# Mutating an antibody Fv against PapB

The target was PapB, the major pilus subunit operon regulatory protein of Escherichia coli.

Target sequence: MAHHEVISRSGNAFLLNIRESVLLPGSMSEMHFFLLIGISSIHSDRVILAMKDYLVGGHSRKEVCEKYQMNNGYFSTTLGRLIRLNALAARLAPYYTDESSAFD

Starting Fv, with its heavy (H:) and light (L:) chains each numbered sequentially: VH: QVQLVQSGAEVKKPGSSVKVSCKASGGIFLLNVFSWVRQAPGQGLEYLGWILVLIGTTKYNEKFKGRVTITADKSTSTAYMELSSLRSEDTAVYYCARGFGHLLQPNPDLEYWGQGTMVTVSS VL: DVVMTQSPLSLPVTLGQPASISCRSSQSLLDSDGDNNLYWFQQRPGQSPRRLIYKASNRDSGVPDRFSGSGSGTDFTLKISRVEAEDVGVYYCMQNLQFPITFGQGTKLEIK

A model of the two together, with the target as the first chain:
Amino acid sequence: MAHHEVISRSGNAFLLNIRESVLLPGSMSEMHFFLLIGISSIHSDRVILAMKDYLVGGHSRKEVCEKYQMNNGYFSTTLGRLIRLNALAARLAPYYTDESSAFD
Amino acid sequence: QVQLVQSGAEVKKPGSSVKVSCKASGGIFLLNVFSWVRQAPGQGLEYLGWILVLIGTTKYNEKFKGRVTITADKSTSTAYMELSSLRSEDTAVYYCARGFGHLLQPNPDLEYWGQGTMVTVSS
Amino acid sequence: DVVMTQSPLSLPVTLGQPASISCRSSQSLLDSDGDNNLYWFQQRPGQSPRRLIYKASNRDSGVPDRFSGSGSGTDFTLKISRVEAEDVGVYYCMQNLQFPITFGQGTKLEIK
């Protein structure tokens, strides 16, 4: 059996699981963030700017919820949606990377 | 408060091109779908096409057979429409409009409109 | 292209009386989410169009409640319960389900 190949795939799944389960403040580029928003059902400018301040700008949950008058539970629900969407997008990546198609 | 401010009126000769600008303020420019719509004097509304700013995708009404080009500049929050090979029939007020569109169904709902730009094509 | 047909094209109305504008599409505008992709716009004299109604029946913010939209599939109606002087202008229906986006011919509302 290809032992090395099995370990490699397990390691990739582990790294994908880490990315899928956590989005830290300030961890996301602006283009990455807006691409996720573009394929989401999130339409409120207030909510989008709040999530941008958190994921792109690195502001704290407390600062964002106060600034945008967001309920803390709603913040958590919205962040959870983006985490799951990002995880799905990460699982799609192998289907597109062999041809090195540039996304401008 | 979303606002769309268009460039001023233009008088053009047949065969030339015109490029109309639409500067957006308010909202999130990158997530917008910008449309261009025209209205000949005393006539109804005619759709030219849209641009999805996020990924730069465009779609054009085939009636114009490639004479229309729609672009956007994120750095200035400005959308543009260029119409080439102008004819007298292209005399109209040209409107930009902004609406929301998803990547999967980007046809926008034209929520906000610019003030319009009169383009007159005459010899 | 989806053809949008309005009637009447000219609508003289007495102040304070109701007005009704019909819009018919050549294809159903109902999508798989159950939304009707039909919109109503008002264009006052000398002004750009303004959206009044989205998704057939939802009023935009700031639109008076005397305006209402109804209908489904291929038949839609815009109603004004009591016409006011400021309502003078041309009304357009629009569909965005299929590209190109298409408009009705317009209905010119005038005060008698």

All structures were modeled, so every effect on binding is a prediction rather than a measurement.

## Step 1: I to N at H:28, L to N at H:54, I to M at H:55

Of the residues replaced, H:I28 had packed against target F34, D45, I48 and L49, H:L54 had met F34 and L35, and H:I55 had grazed L35. Predicted binding by the variant trailed that of the starting Fv, which remained the working design.

The variant could not be placed reliably on PapB. Small polar asparagines probably suited this greasy surface poorly, though no mutation was tested alone.

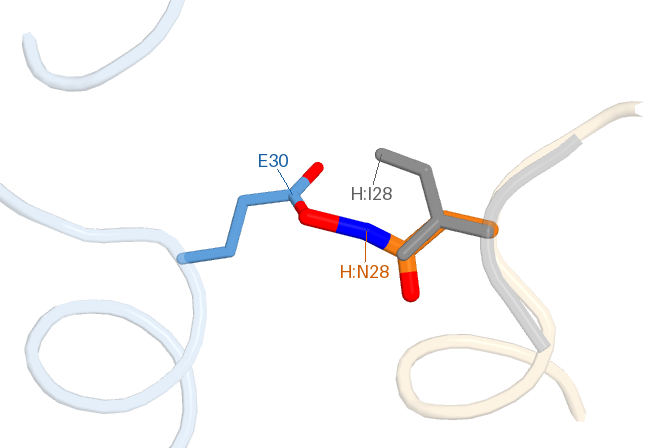
I to N at position H:28 near target E30, with the old binder overlaid on the new pose, the old side chain gray, the new one orange and the target blue. Each close-up shows one of several predicted models, with close polar atoms joined by dashes; a bond that most other predictions lack is treated as absent in the text.

## Step 2: I to Y at H:28, F to N at H:100

Tyrosine replaced H:I28 against target F34, D45, I48 and L49, and asparagine replaced H:F100, which had rested on target H43. Set against the working design, the variant was predicted to be the inferior binder.

Its pose was uncertain. Crowding by tyrosine or loss of the ring beside H43 could have been responsible.

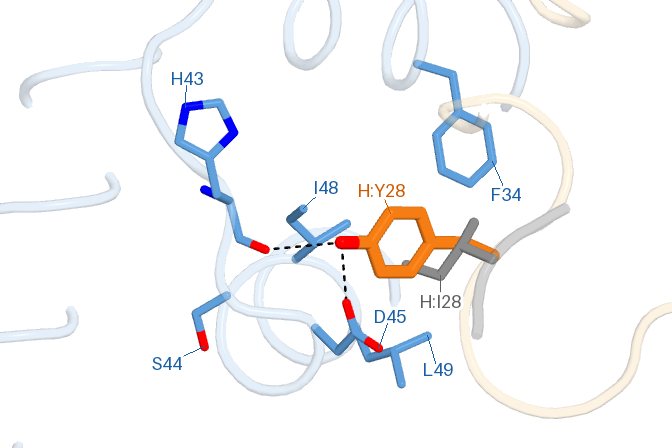
I to Y at position H:28, with target F34, H43, D45, I48 and L49.

## Step 3: L to W at H:30, L to R at H:31, L to M at H:54

All these leucines had touched target F34, with H:L31 also reaching I37 and I48, and H:L54 reaching L35. In the model, this form performed worse than the working design.

No dependable pose emerged. Burying arginine's charge among hydrophobic residues was a plausible cost, but the other mutations may have contributed.

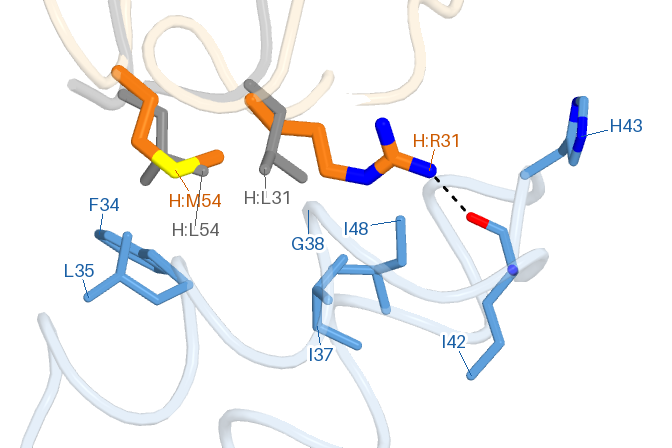
L to R at position H:31 and L to M at H:54, with target residues including F34, L35, I37 and I48.

## Step 4: L to I at H:30, F to V at H:34, N to S at L:96

H:L30 had leaned on target F34, whereas the antibody's H:F34 and L:N96 had no lasting contact with PapB. With these mutations, predicted affinity rose, and the variant became the working design.

H:I30 still met target F34, the other new residues stayed off the interface, and H:H102 lost its hydrogen bond to target H43. These contacts did not explain the gain, which could only be credited to the set.

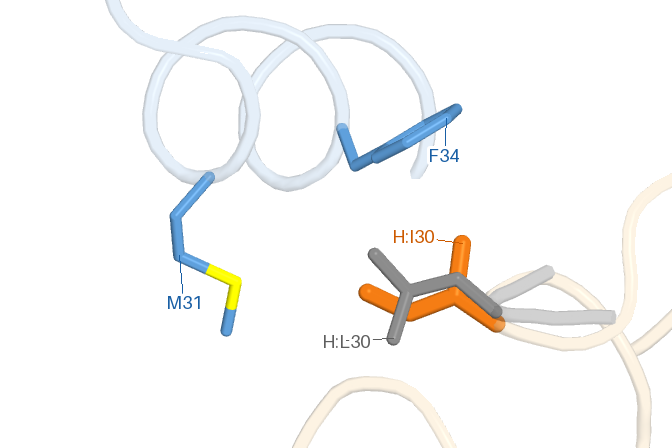
L to I at position H:30, with target M31 and F34.

## Step 5: L to Y at H:31, F to L at H:100

H:L31 had nestled among target F34, I37 and I48, while H:F100 by now lay against both H43 and I48. Computed binding by the variant fell far behind that of the working design.

The pose was too doubtful to yield contacts. Tyrosine may have been too large for the leucine's site, and leucine may have replaced the flat ring at H:100 poorly.

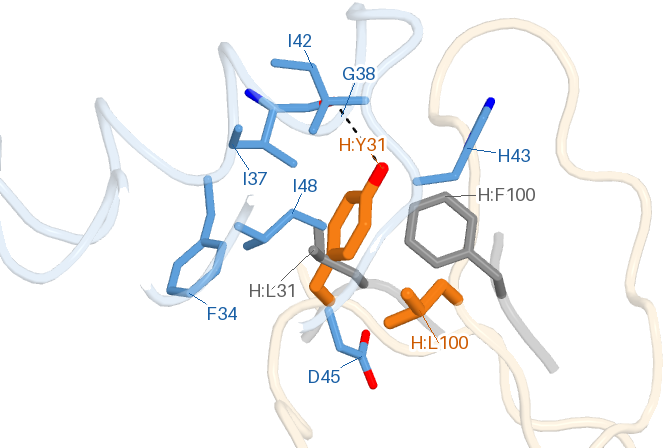
L to Y at position H:31 and F to L at H:100, with target residues including F34, I37, H43 and I48.

## Step 6: V to L at H:33, G to D at H:56

Neither H:V33 nor H:G56 had touched the target consistently. Compared with the working design, the variant showed slightly superior predicted binding, and both mutations were carried forward.

The new side chains did not engage PapB either, but H:L104 now packed against target I39. A small adjustment of the loops might have accounted for the modest gain.

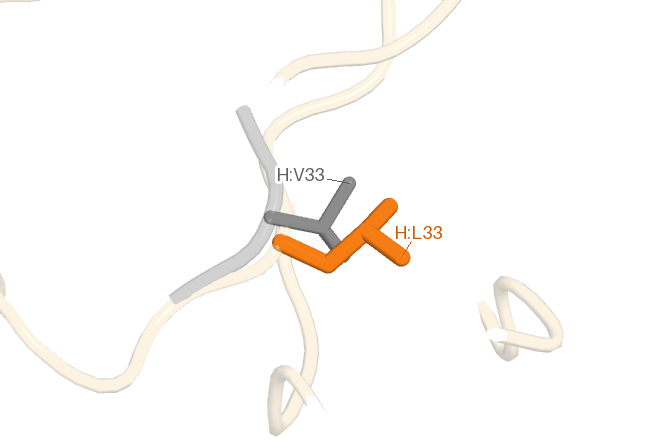
V to L at position H:33, with no target residue near enough to draw.

## Step 7: G to H at H:27, L to W at H:31

H:G27 had only brushed target D45, while H:L31 had sat against F34, I37 and I48. This form was predicted to perform far worse than the working design.

It found no convincing placement. Tryptophan is hydrophobic, so size or shape may have mattered at H:31, although losing glycine's backbone freedom could also have hurt.

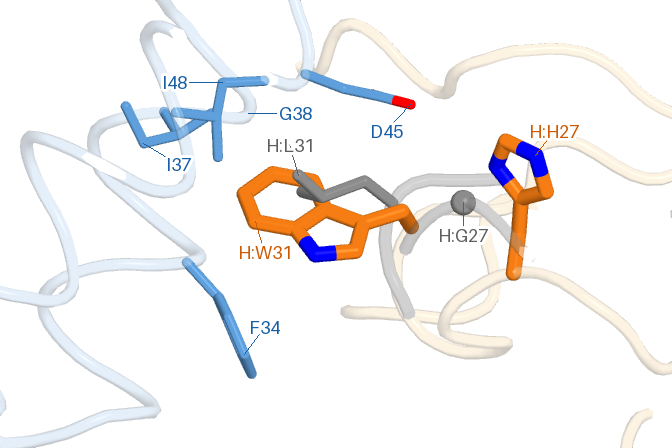
L to W at position H:31 and G to H at H:27, with target F34, I37, G38, D45 and I48.

## Step 8: T to E at H:57, I to A at L:101

Both H:T57 and L:I101 had lacked stable target contacts. With glutamate and alanine in their places, predicted affinity stayed about where it was, and neither was kept.

The replacements also made no steady contact, which probably explained why an added charge and a shortened side chain mattered so little.

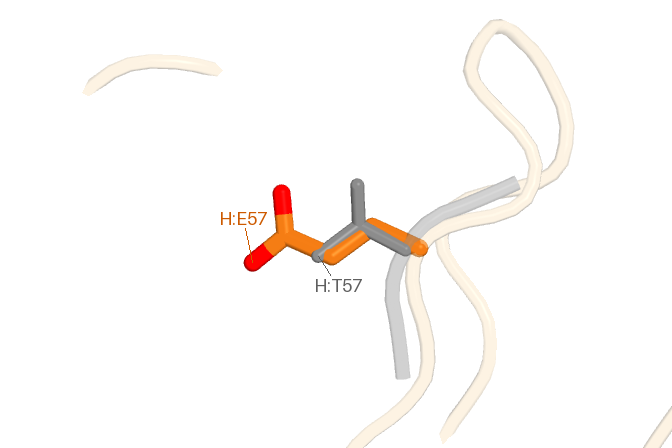
T to E at position H:57, with no target residue within drawing range.

## Step 9: F to H at H:100, I to V at L:101

H:F100 had packed against target H43 and I48, while L:I101 lay outside the interface. Modeled binding by the variant resembled that of the working design, which was retained.

H:H100 kept the packing on H43 and hydrogen-bonded to it, but no longer reached I48. H:H102 gained packing against target I39 and a hydrogen bond to its backbone, and H:L103 reached L35. Histidine seemed an adequate substitute ring, yet the added contacts brought no clear benefit, perhaps because polar groups must shed water to form them.

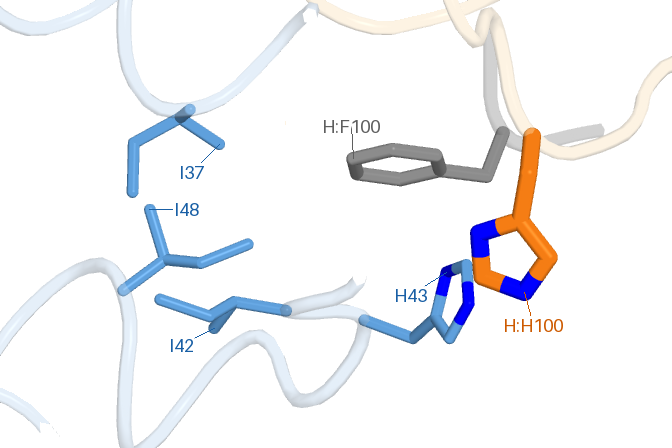
F to H at position H:100, with target I37, I42, H43 and I48.

## Step 10: V to F at H:34, H to N at H:102, L to F at L:97

Of these residues, only H:H102 had a steady target partner, H43. Measured against the working design in the model, the variant's predicted binding was inferior.

None of the new residues held on to PapB. H:L54 also lost target M31, H:F100 lost I48, and H:L103 lost its backbone hydrogen bond with G38. Removing the histidine may have loosened the interface, but the reversal at H:34 also undid part of step 4.

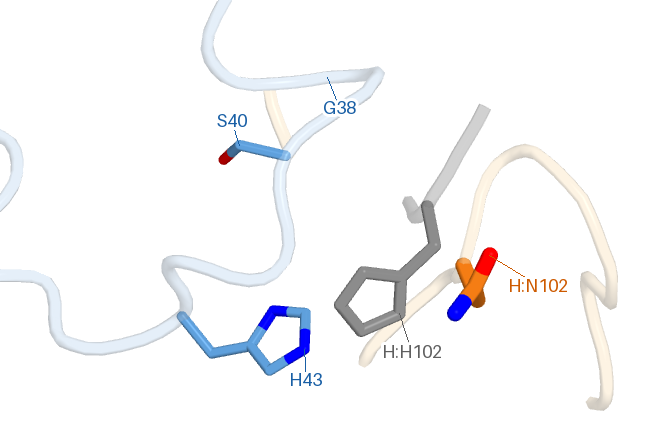
H to N at position H:102, with target G38, S40 and H43.

## Step 11: G to S at H:99

The sole mutation was G to S at position H:99, a CDR-H3 residue without persistent target contact. The serine form performed better than the working design in the prediction and took its place.

Serine made no steady contact either, so the benefit appeared indirect. Being less flexible than glycine, it may have steadied the loop carrying H:F100, H:L103 and H:L104.

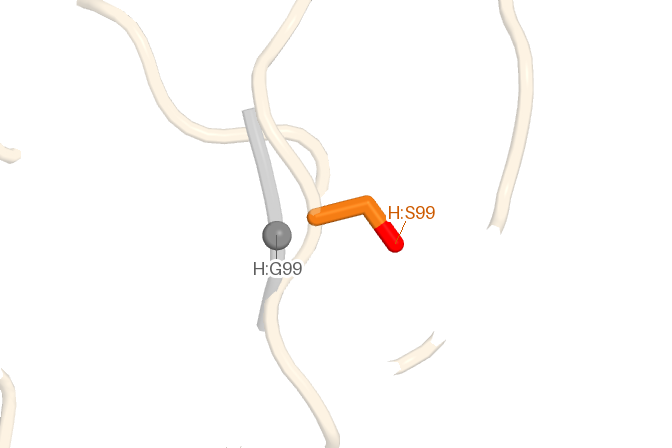
G to S at position H:99, with no target residue close enough to show.

## Step 12: I to A at L:101

L:I101, still without a regular target partner, was now shortened to alanine on its own. Expected affinity remained essentially level, and the working design kept its isoleucine.

Alanine likewise stayed out of contact. Together with steps 8 and 9, this suggested that the position tolerated smaller side chains.

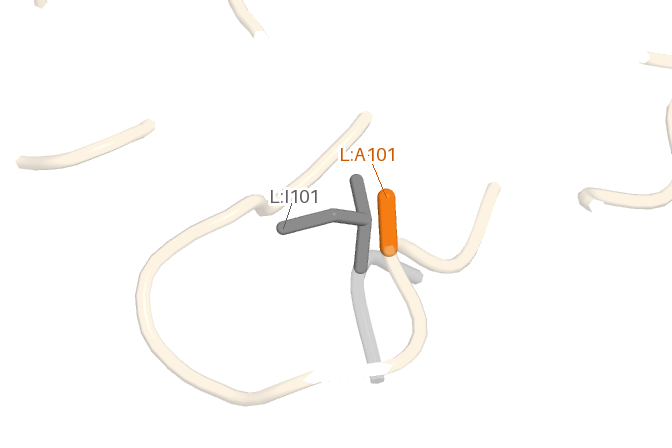
I to A at position L:101, with no target residue near enough to appear.

## Step 13: I to H at H:28, L to F at H:54

H:I28 had contacted target F34, D45, I48 and L49, and H:L54 had covered M31, F34 and L35. Predicted binding by the variant trailed that of the working design by a wide margin.

No trustworthy pose was obtained. Rigid rings may have fitted badly where branched aliphatic side chains had sat, though the two effects could not be separated.

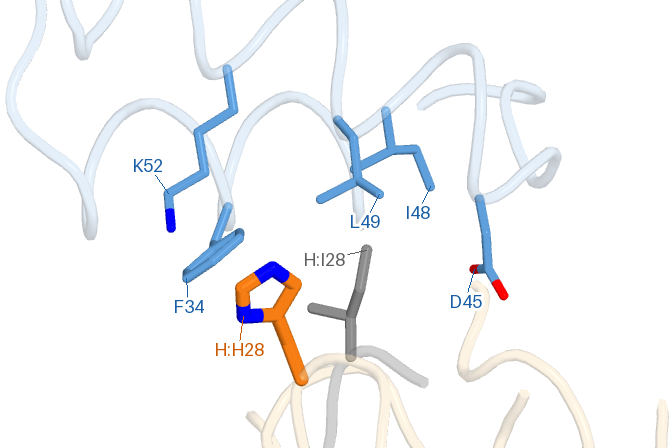
I to H at position H:28, with target F34, D45, I48, L49 and K52.

## Step 14: L to S at H:103

H:L103 had packed against target G38 and I39 and formed a backbone-to-backbone hydrogen bond with G38. Set beside the working design, the serine variant was computed to bind less well and was dropped.

The backbone bond survived, but the packing vanished, and H:L104 lost I39 too. Target M31 exchanged H:L54 for H:I30, while H:H102 gained packing and a hydrogen bond at the G38 backbone. Since this mutation stood alone, the leucine's nonpolar bulk was probably what mattered.

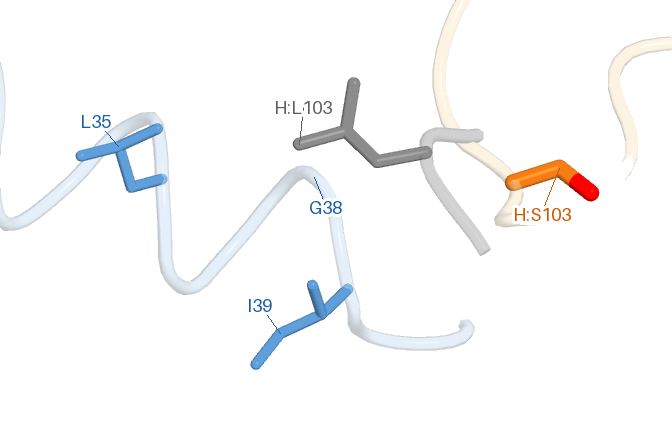
L to S at position H:103, with target L35, G38 and I39.

## The resulting design

The best design overall came from step 11: VH: QVQLVQSGAEVKKPGSSVKVSCKASGGIFILNLVSWVRQAPGQGLEYLGWILVLIDTTKYNEKFKGRVTITADKSTSTAYMELSSLRSEDTAVYYCARSFGHLLQPNPDLEYWGQGTMVTVSS VL: DVVMTQSPLSLPVTLGQPASISCRSSQSLLDSDGDNNLYWFQQRPGQSPRRLIYKASNRDSGVPDRFSGSGSGTDFTLKISRVEAEDVGVYYCMQSLQFPITFGQGTKLEIK

It carried the mutations of steps 4, 6 and 11, giving H:I30, H:L33, H:V34, H:D56, H:S99 and L:S96. Its predicted binding was far better than that of the starting Fv, and its interface was modeled with moderate confidence.

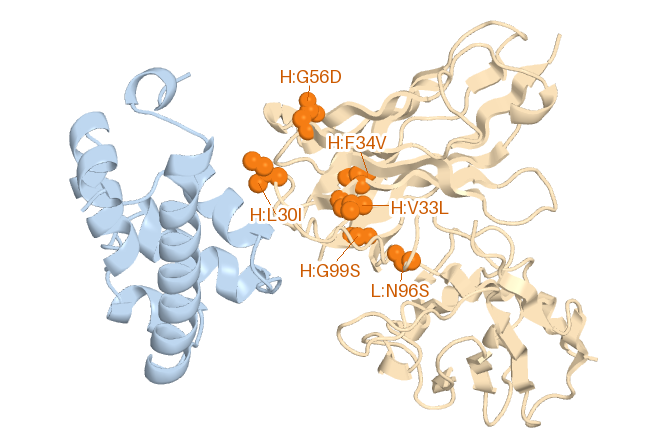
The whole final complex, with PapB pale blue, the antibody pale orange and side chains that differ from the start as orange spheres.

## What PapB wanted from a binder

The predictions favored branched aliphatic side chains on the target's hydrophobic helical surface. H:I28, H:I30, H:L31 and H:L54 surrounded target F34 and between them reached M31, L35, I37, D45, I48 and L49. In CDR-H3, they favored a ring at H:100 beside target H43, either phenylalanine or histidine, and leucine at H:103 over G38 and I39, with H:L104 alongside. Gains came with this packing preserved and mostly involved residues outside direct contact, most clearly serine at H:99.

The predictions argued against trimming H:L103 to serine, and against polar, charged or aromatic replacements at H:28, H:31 and H:54, although those positions were only ever mutated in combination with other changes.